Researcher: What are the target and the starting design, and how do they sit together?
The target is the bacterial endoribonuclease YoeB: MEVHWSKRAVIERDYWKSHDPKIYDKLYKLLRAIKENPYQGLGKPEPLKYDLSGYWSRRLTQQDRLVYRIKSSAIEVLSCKYHY
The starting design is a 69-residue minibinder: SAELRKELADLKLDIALLKHTIRMLKKKLAKSTSKKTKKKIRKRIRRAKIELAQTEQEYARVKAELAAQ

Co-folded model of the target and the binder:
């Protein structure tokens, strides 16, 4: 299963790689968990609502979330640095 | 132009994410009992609202540019 990153998500991923390698590692652990089961598992996956219907959220840090959807057997990452 | 339409779609998702973030911060604020924590959350909401307004302006600008083509 491929991973496709939005413009926002690329910037956020690269931020984590540079500034917090532990969170960067967890980001990839979450992506692996999504590949195993898109809607259950690590990070307390939750469906989002309203104009983000179809997207899901998993906890990356206390404040930050991985926001993604599954489209045509790919993980589309909308964001991986935000913000509760 | 395909480039402008993609930009609009990206901005629309950014707007949706900011609105979701503000909704979640408002819920967290309502549950907070600490003055210090409430002050921090209010500051984050204010900053997110500023970013939302800026993103909505950019969306309108790109939409107008697309319509002019």

Modeller: All structures and binding effects here are computed predictions, not laboratory measurements. The binder's first helix supplies most of the interface. Its L13 rests against target Y55 and L78, while D14 forms a salt bridge with target R8 and L17 leans on that same arginine. Binder A16, H20 and R23 line the target loop containing Y50, D51 and L52, and binder T21, M24 and L25 meet the target's tail, Y82 to Y84. From the second helix, R44 hydrogen-bonds to the backbone of target Y84.

Researcher: How does L17Y + K19H + K28V, all on the first helix, fare?

Modeller: It ranks worse than the start. Y17 keeps target R8, reaches L78 and hydrogen-bonds to S79, and H19 settles against target D51, while V28 gives up a faint contact with target Y84. The added contacts don't explain the decline.

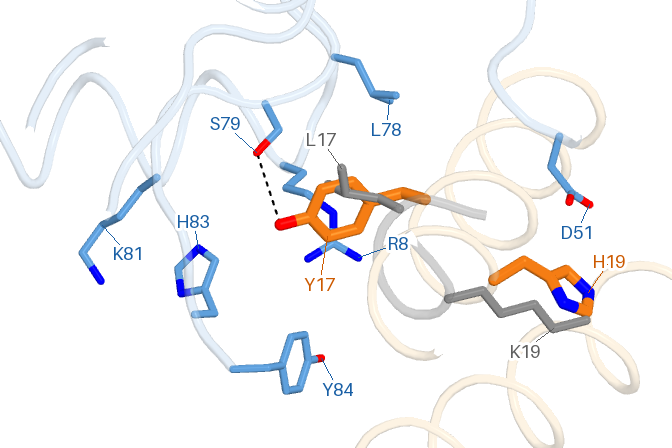
L17Y and K19H near target R8, D51, L78 and S79, with old side chains gray, new ones orange and target residues blue. The close-ups each come from a single predicted structure, whose polar contacts are dashed; the text counts only contacts that most of the models share.

Researcher: What about T21F + M24V + K28I?

Modeller: It ranks about the same, so the start remains the incumbent. The pose shifts: F21 keeps target Y82 but loses H83, V24 trades target Y84 for R65, and I28 finds target Q62 and Q63.

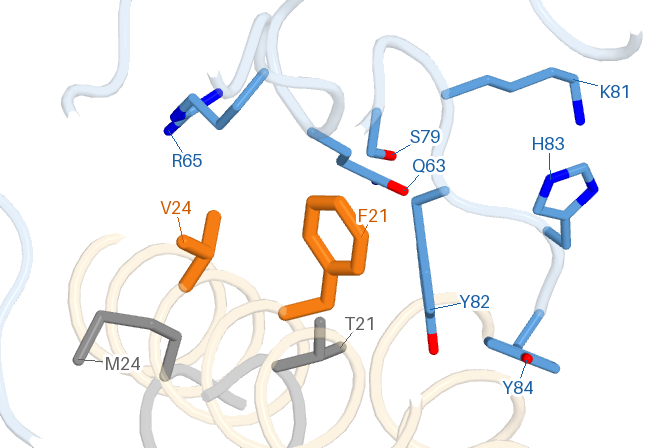
T21F and M24V with target R65, Y82, H83 and Y84.

Researcher: And the single swap L17A?

Modeller: That variant is predicted to bind far more weakly. Leucine lies against target R8, whereas alanine only grazes target L52, L78 and Y82. A methyl group is probably too small to fill the space.

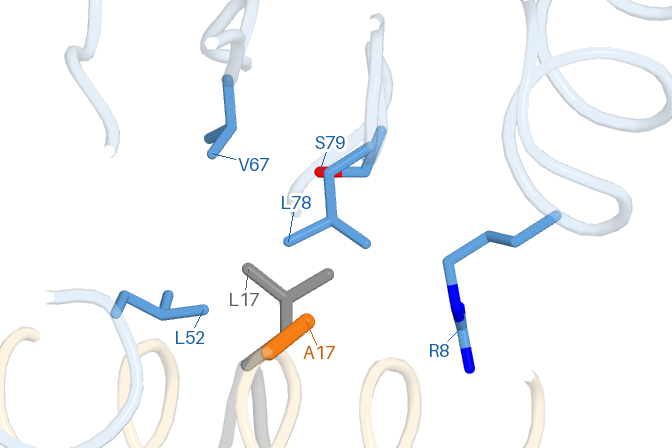
L17A among target R8, L52 and L78.

Researcher: What does H20E do?

Modeller: The modelled interaction gets weaker. Both side chains touch target L52, so the contacts offer no clear cause. A negative charge may be unwelcome beside that leucine and the acidic target D51.

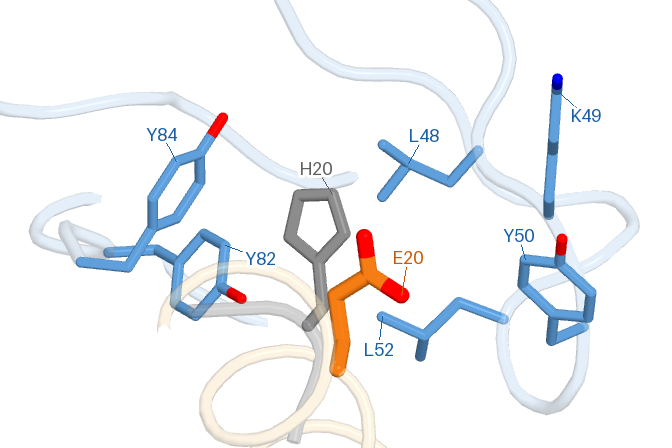
H20E beside target Y50, L52 and Y82.

Researcher: How does D14V compare?

Modeller: It underperforms in silico. Valine touches target R8 and L78 but cannot form aspartate's salt bridge, which is the likely cost. Binder L17 also moves from target R8 to L52, and binder H20 and R23 lose target L52 and Y50, respectively.

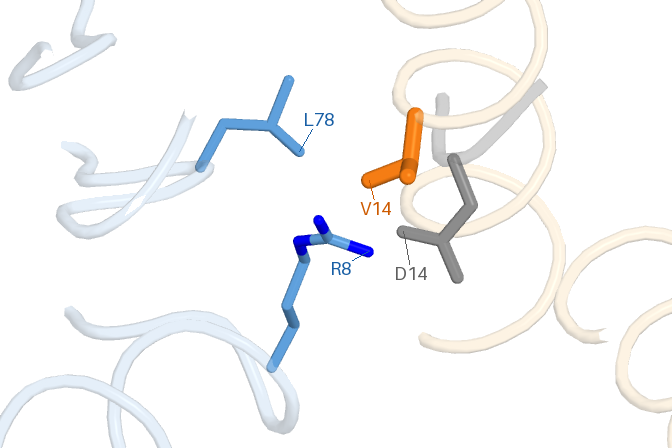
D14V with target R8 and L78.

Researcher: What happens with E7S + L13F + L17K?

Modeller: It ranks far worse. Binder E7 has no steady contact to lose, but L13 and L17 both sit in the interface. The variant cannot be placed reliably on the target, so there are no new contacts to interpret. Lysine near target R8 could be repelled, though that swap isn't isolated.

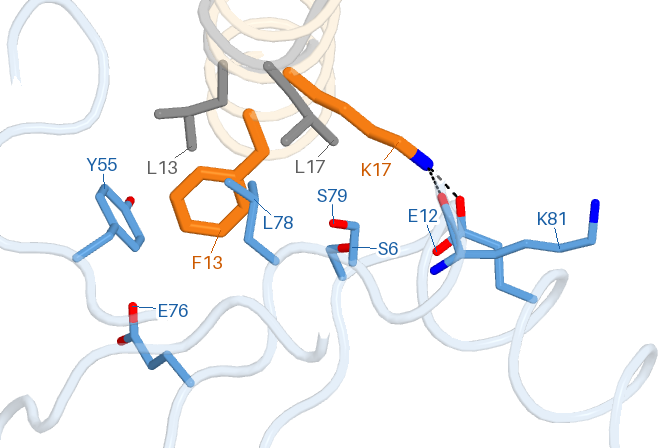
L17K and L13F with target Y55, L78 and S79.

Researcher: And K27L, farther along the first helix?

Modeller: The modelled interaction gets much stronger, and this variant becomes the incumbent. Lysine has no steady partner, but leucine lies against target Y50, plausibly giving the aromatic ring a nonpolar cover. Elsewhere, binder D10 now meets target K7 and hydrogen-bonds to its backbone, and L17 gains target L52. Binder L13 leaves target Y55, and A16 eases away from target D51 and L52.

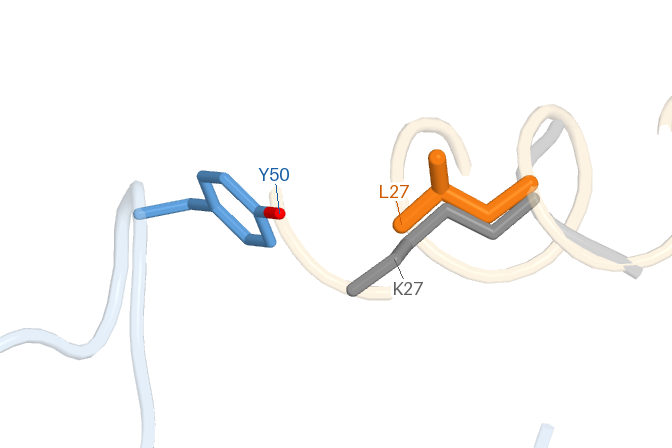
K27L beside target Y50, with the old binder laid onto the new pose.

Researcher: With L27 carried forward, what does R44K do on the second helix?

Modeller: It underperforms the incumbent by a wide margin in silico. Lysine keeps the hydrogen bond to the backbone of target Y84, so that bond cannot explain the drop. Farther off, binder D10 loses target K7 and L17 loses target L52. Arginine's longer reach and broader tip may help set the binder's position.

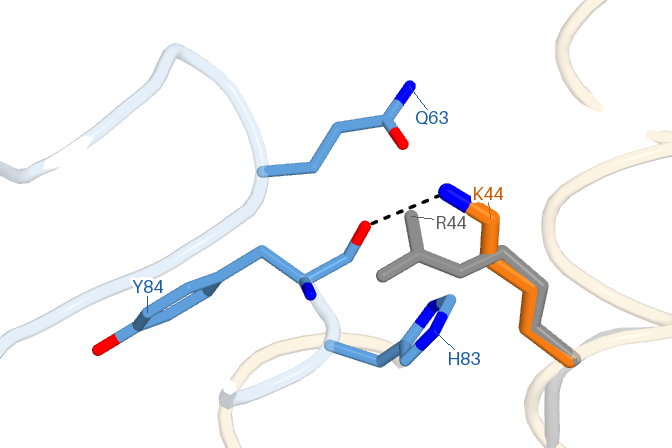
R44K near target Q63, H83 and Y84, with the old binder laid onto the new pose.

Researcher: How about D10I + K19H + M24K?

Modeller: Predicted binding is much weaker. I10 lets go of target K7, H19 lets go of target D51, and K24 touches only target Y84, where methionine spans Y50 and Y84. Binder L27 also comes off target Y50. Any of the swaps could be responsible.

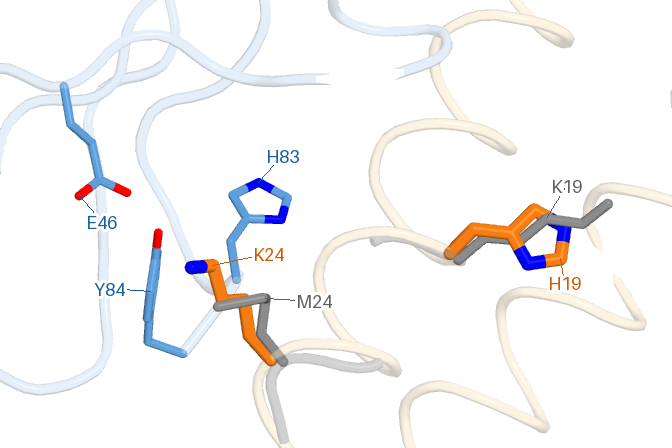
M24K and K19H with target E46, H83 and Y84, the old binder superimposed on the new pose.

Researcher: What does L17F give?

Modeller: A variant that ranks far worse. In the incumbent, L17 nestles among target R8, L52, L78 and Y82. Phenylalanine exchanges L52 for S79, while binder D10 and L27 lose target K7 and Y50. The rigid ring may fit poorly enough to disturb both ends of the interface.

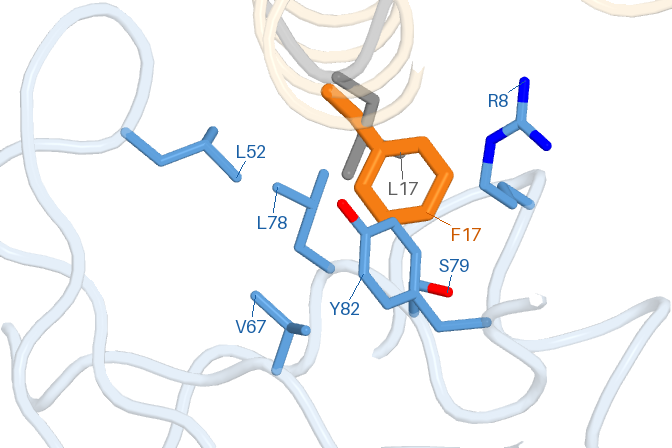
L17F among target R8, L52, L78, S79 and Y82.

Researcher: And L17Y by itself?

Modeller: It too is predicted to bind far more weakly. Tyrosine gains target S79 but loses L52 and Y82. Binder H20 loses its hydrogen bond to target Y82, and D10 its hold on target K7. A new salt bridge from binder E51 to target R8 evidently doesn't compensate. Position 17 seems to depend on shape more than bulk.

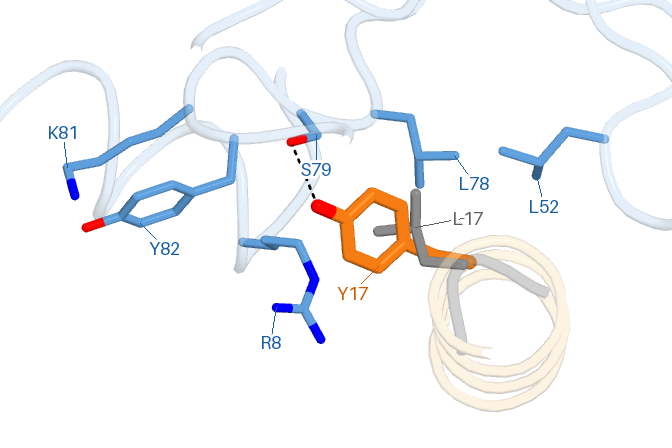
L17Y among target R8, L52, L78, S79 and Y82.

Researcher: Where does R23K + L27V + K28I land?

Modeller: It ranks much worse. Binder R23 lies on target Y50 and forms a salt bridge with D51, but lysine holds neither despite its matching charge. V27 also loses target Y50, and the pose shifts, with I28 touching target Q63. The shorter side chains may fail to reach the loop, though the effects can't be separated.

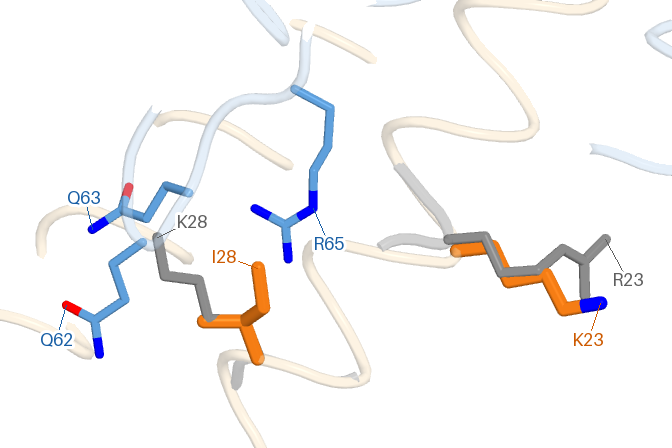
K28I and R23K with target Q62, Q63 and R65, the old binder superimposed on the new pose.

Researcher: What is the effect of R44F?

Modeller: The modelled interaction gets far weaker. Phenylalanine rests against target Y84, but its ring cannot supply arginine's hydrogen bond to the backbone. The binder shifts, parting D10 from target K7 and L17 from target L52, which again suggests that arginine helps seat it.

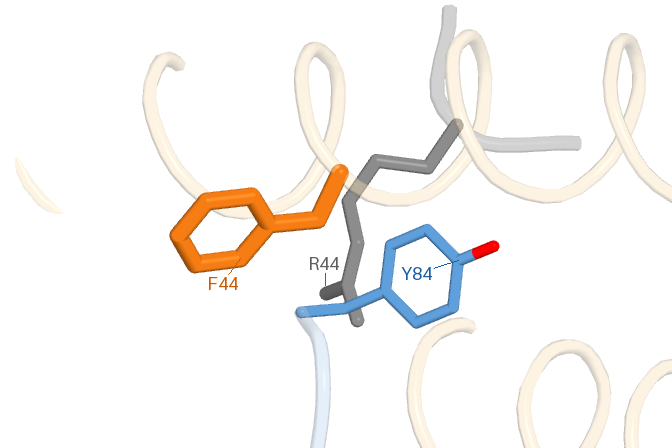
R44F beside target Y84.

Researcher: And M24Y?

Modeller: It underperforms heavily in silico. Tyrosine keeps target Y84 but not Y50, and binder D10 and L17 again lose target K7 and L52. A flexible, nonpolar methionine probably fits between the two target rings more easily than another ring does.

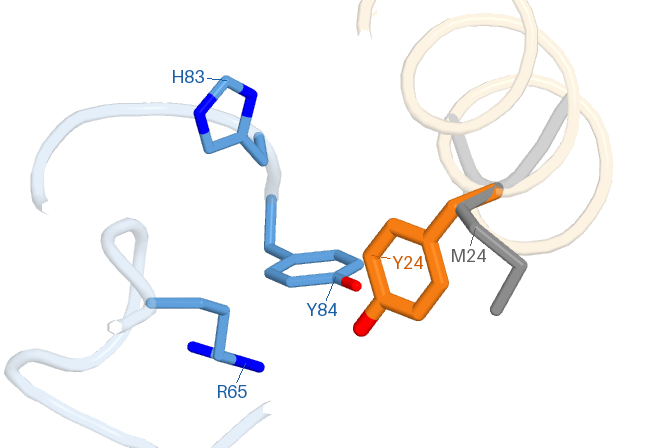
M24Y near target R65, H83 and Y84, with the old binder laid onto the new pose.

Researcher: How does A16G + K19R + L27F do?

Modeller: This one ranks worse. G16, like alanine, only brushes target D51 and L52. R19 turns a simple contact with target D51 into a salt bridge, while binder R23 loses its own, perhaps through competition. F27 has no steady partner, and binder M24 also slips off target Y50.

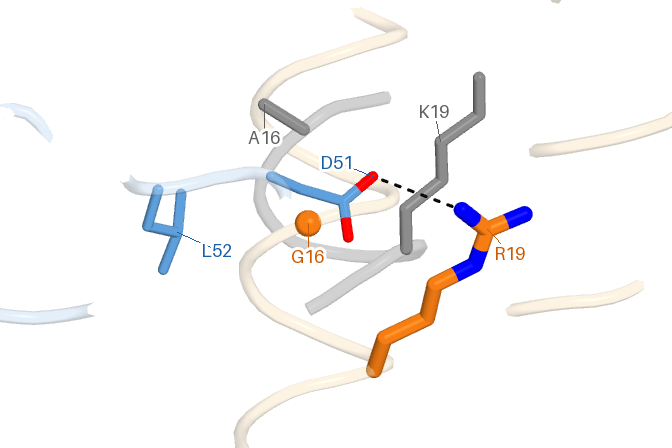
A16G and K19R with target D51 and L52.

Researcher: What about L17V + H20M + R23V?

Modeller: It is predicted to bind much more weakly. V17 gains target S79 but loses L52 and Y82. M20 touches target L48 and L52 without histidine's hydrogen bond to Y82, and V23 abandons target Y50 and D51. Losing those polar links may matter, but no single swap can be blamed.

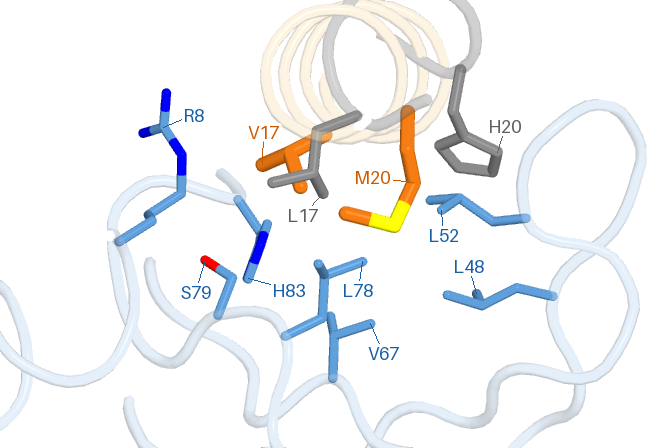
H20M and L17V with target R8, L48, L52, L78 and S79.

Researcher: And D10N + H20Y + T21I?

Modeller: The variant ranks far worse. N10 only skims target K7. Y20 spreads over target L48, K49, Y50 and L52, and I21 meets target Y82 and Y84, but the hydrogen bonds from both positions to Y82 disappear. Binder M24 loses target Y84, and L27 loses target Y50. The new packing seems a poor exchange.

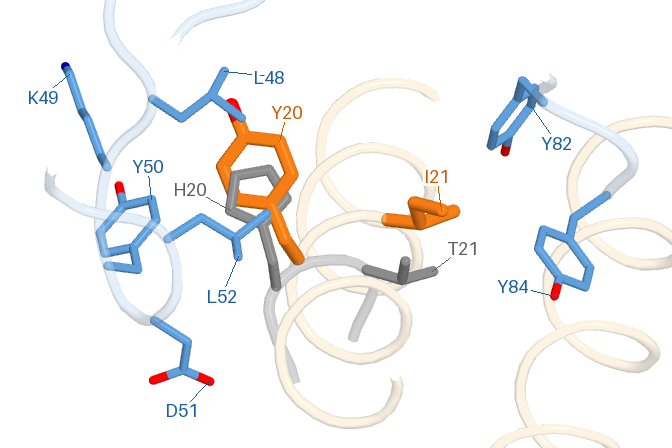
H20Y and T21I with target L48, K49, Y50, L52, Y82 and Y84.

Researcher: What comes of D10N + L13G + A30K?

Modeller: It outperforms the incumbent in silico and takes its place. N10 keeps aspartate's contact and backbone hydrogen bond with target K7, so that link needs no negative charge. G13 nearly gives up target L78, and position 30 has no steady contact before or after. Binder L17 gains target S79 and a backbone hydrogen bond to Y82, while K28 settles on target Y84. Removing leucine's bulk at 13 might let the helix sit better, but no variant isolates that swap.

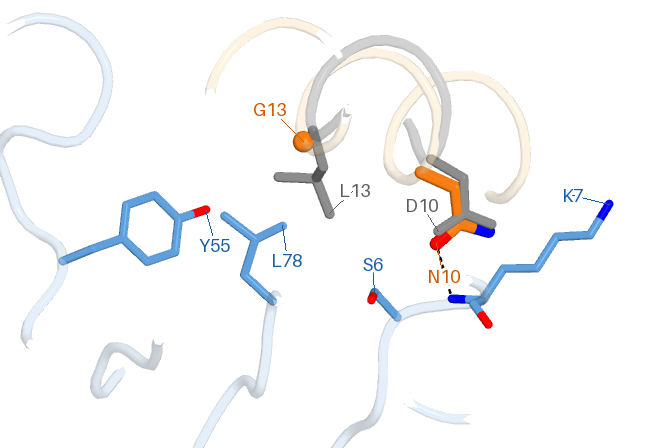
D10N and L13G with target S6, K7, Y55 and L78.

Researcher: On that background, what does L27F do?

Modeller: Predicted binding is about unchanged, so the incumbent keeps leucine. Phenylalanine also lies against target Y50, although binder H20 loses its contact with that residue. Either nonpolar side chain appears to serve here.

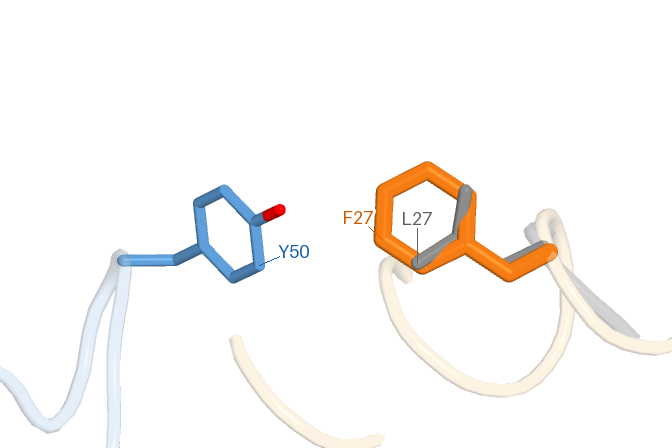
L27F beside target Y50.

Researcher: Which design is best overall?

Modeller: The one carrying D10N + L13G + K27L + A30K. It ranks far better than the start, and its interface is predicted with confidence.
Its sequence is: SAELRKELANLKGDIALLKHTIRMLKLKLKKSTSKKTKKKIRKRIRRAKIELAQTEQEYARVKAELAAQ

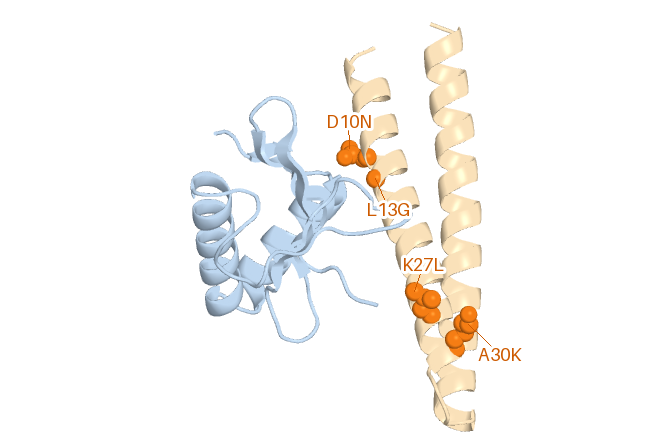
The whole final complex, with the target pale blue, the binder pale orange and side chains that differ from the start as orange spheres.

Researcher: So what does this target want from a binder?

Modeller: The predictions favor a helix running from target K7 and R8 to Y50 and Y84, with well-fitted nonpolar side chains along it. Binder position 17 prefers leucine, seated among target R8, L52, L78, S79 and Y82. Methionine at 24 spans target Y50 and Y84. Leucine at 27, against target Y50, gives the clearest single gain, and phenylalanine does about as well there in the final background.

The favored polar links surround that packing. Binder D14 pairs with target R8, and R23 with target D51. Binder H20 and T21 hydrogen-bond to target Y82, aspartate or asparagine at 10 to the backbone of target K7, and binder K28 and R44 to the backbone of target Y84. Single swaps support D14, H20 and R44, while the others rest on contacts and combined swaps.

The predictions argue against alanine or aromatic rings at binder position 17, valine at 14, glutamate at 20, tyrosine at 24, and phenylalanine or even lysine at 44. They favor keeping both ends of the interface seated over adding local contacts at their expense.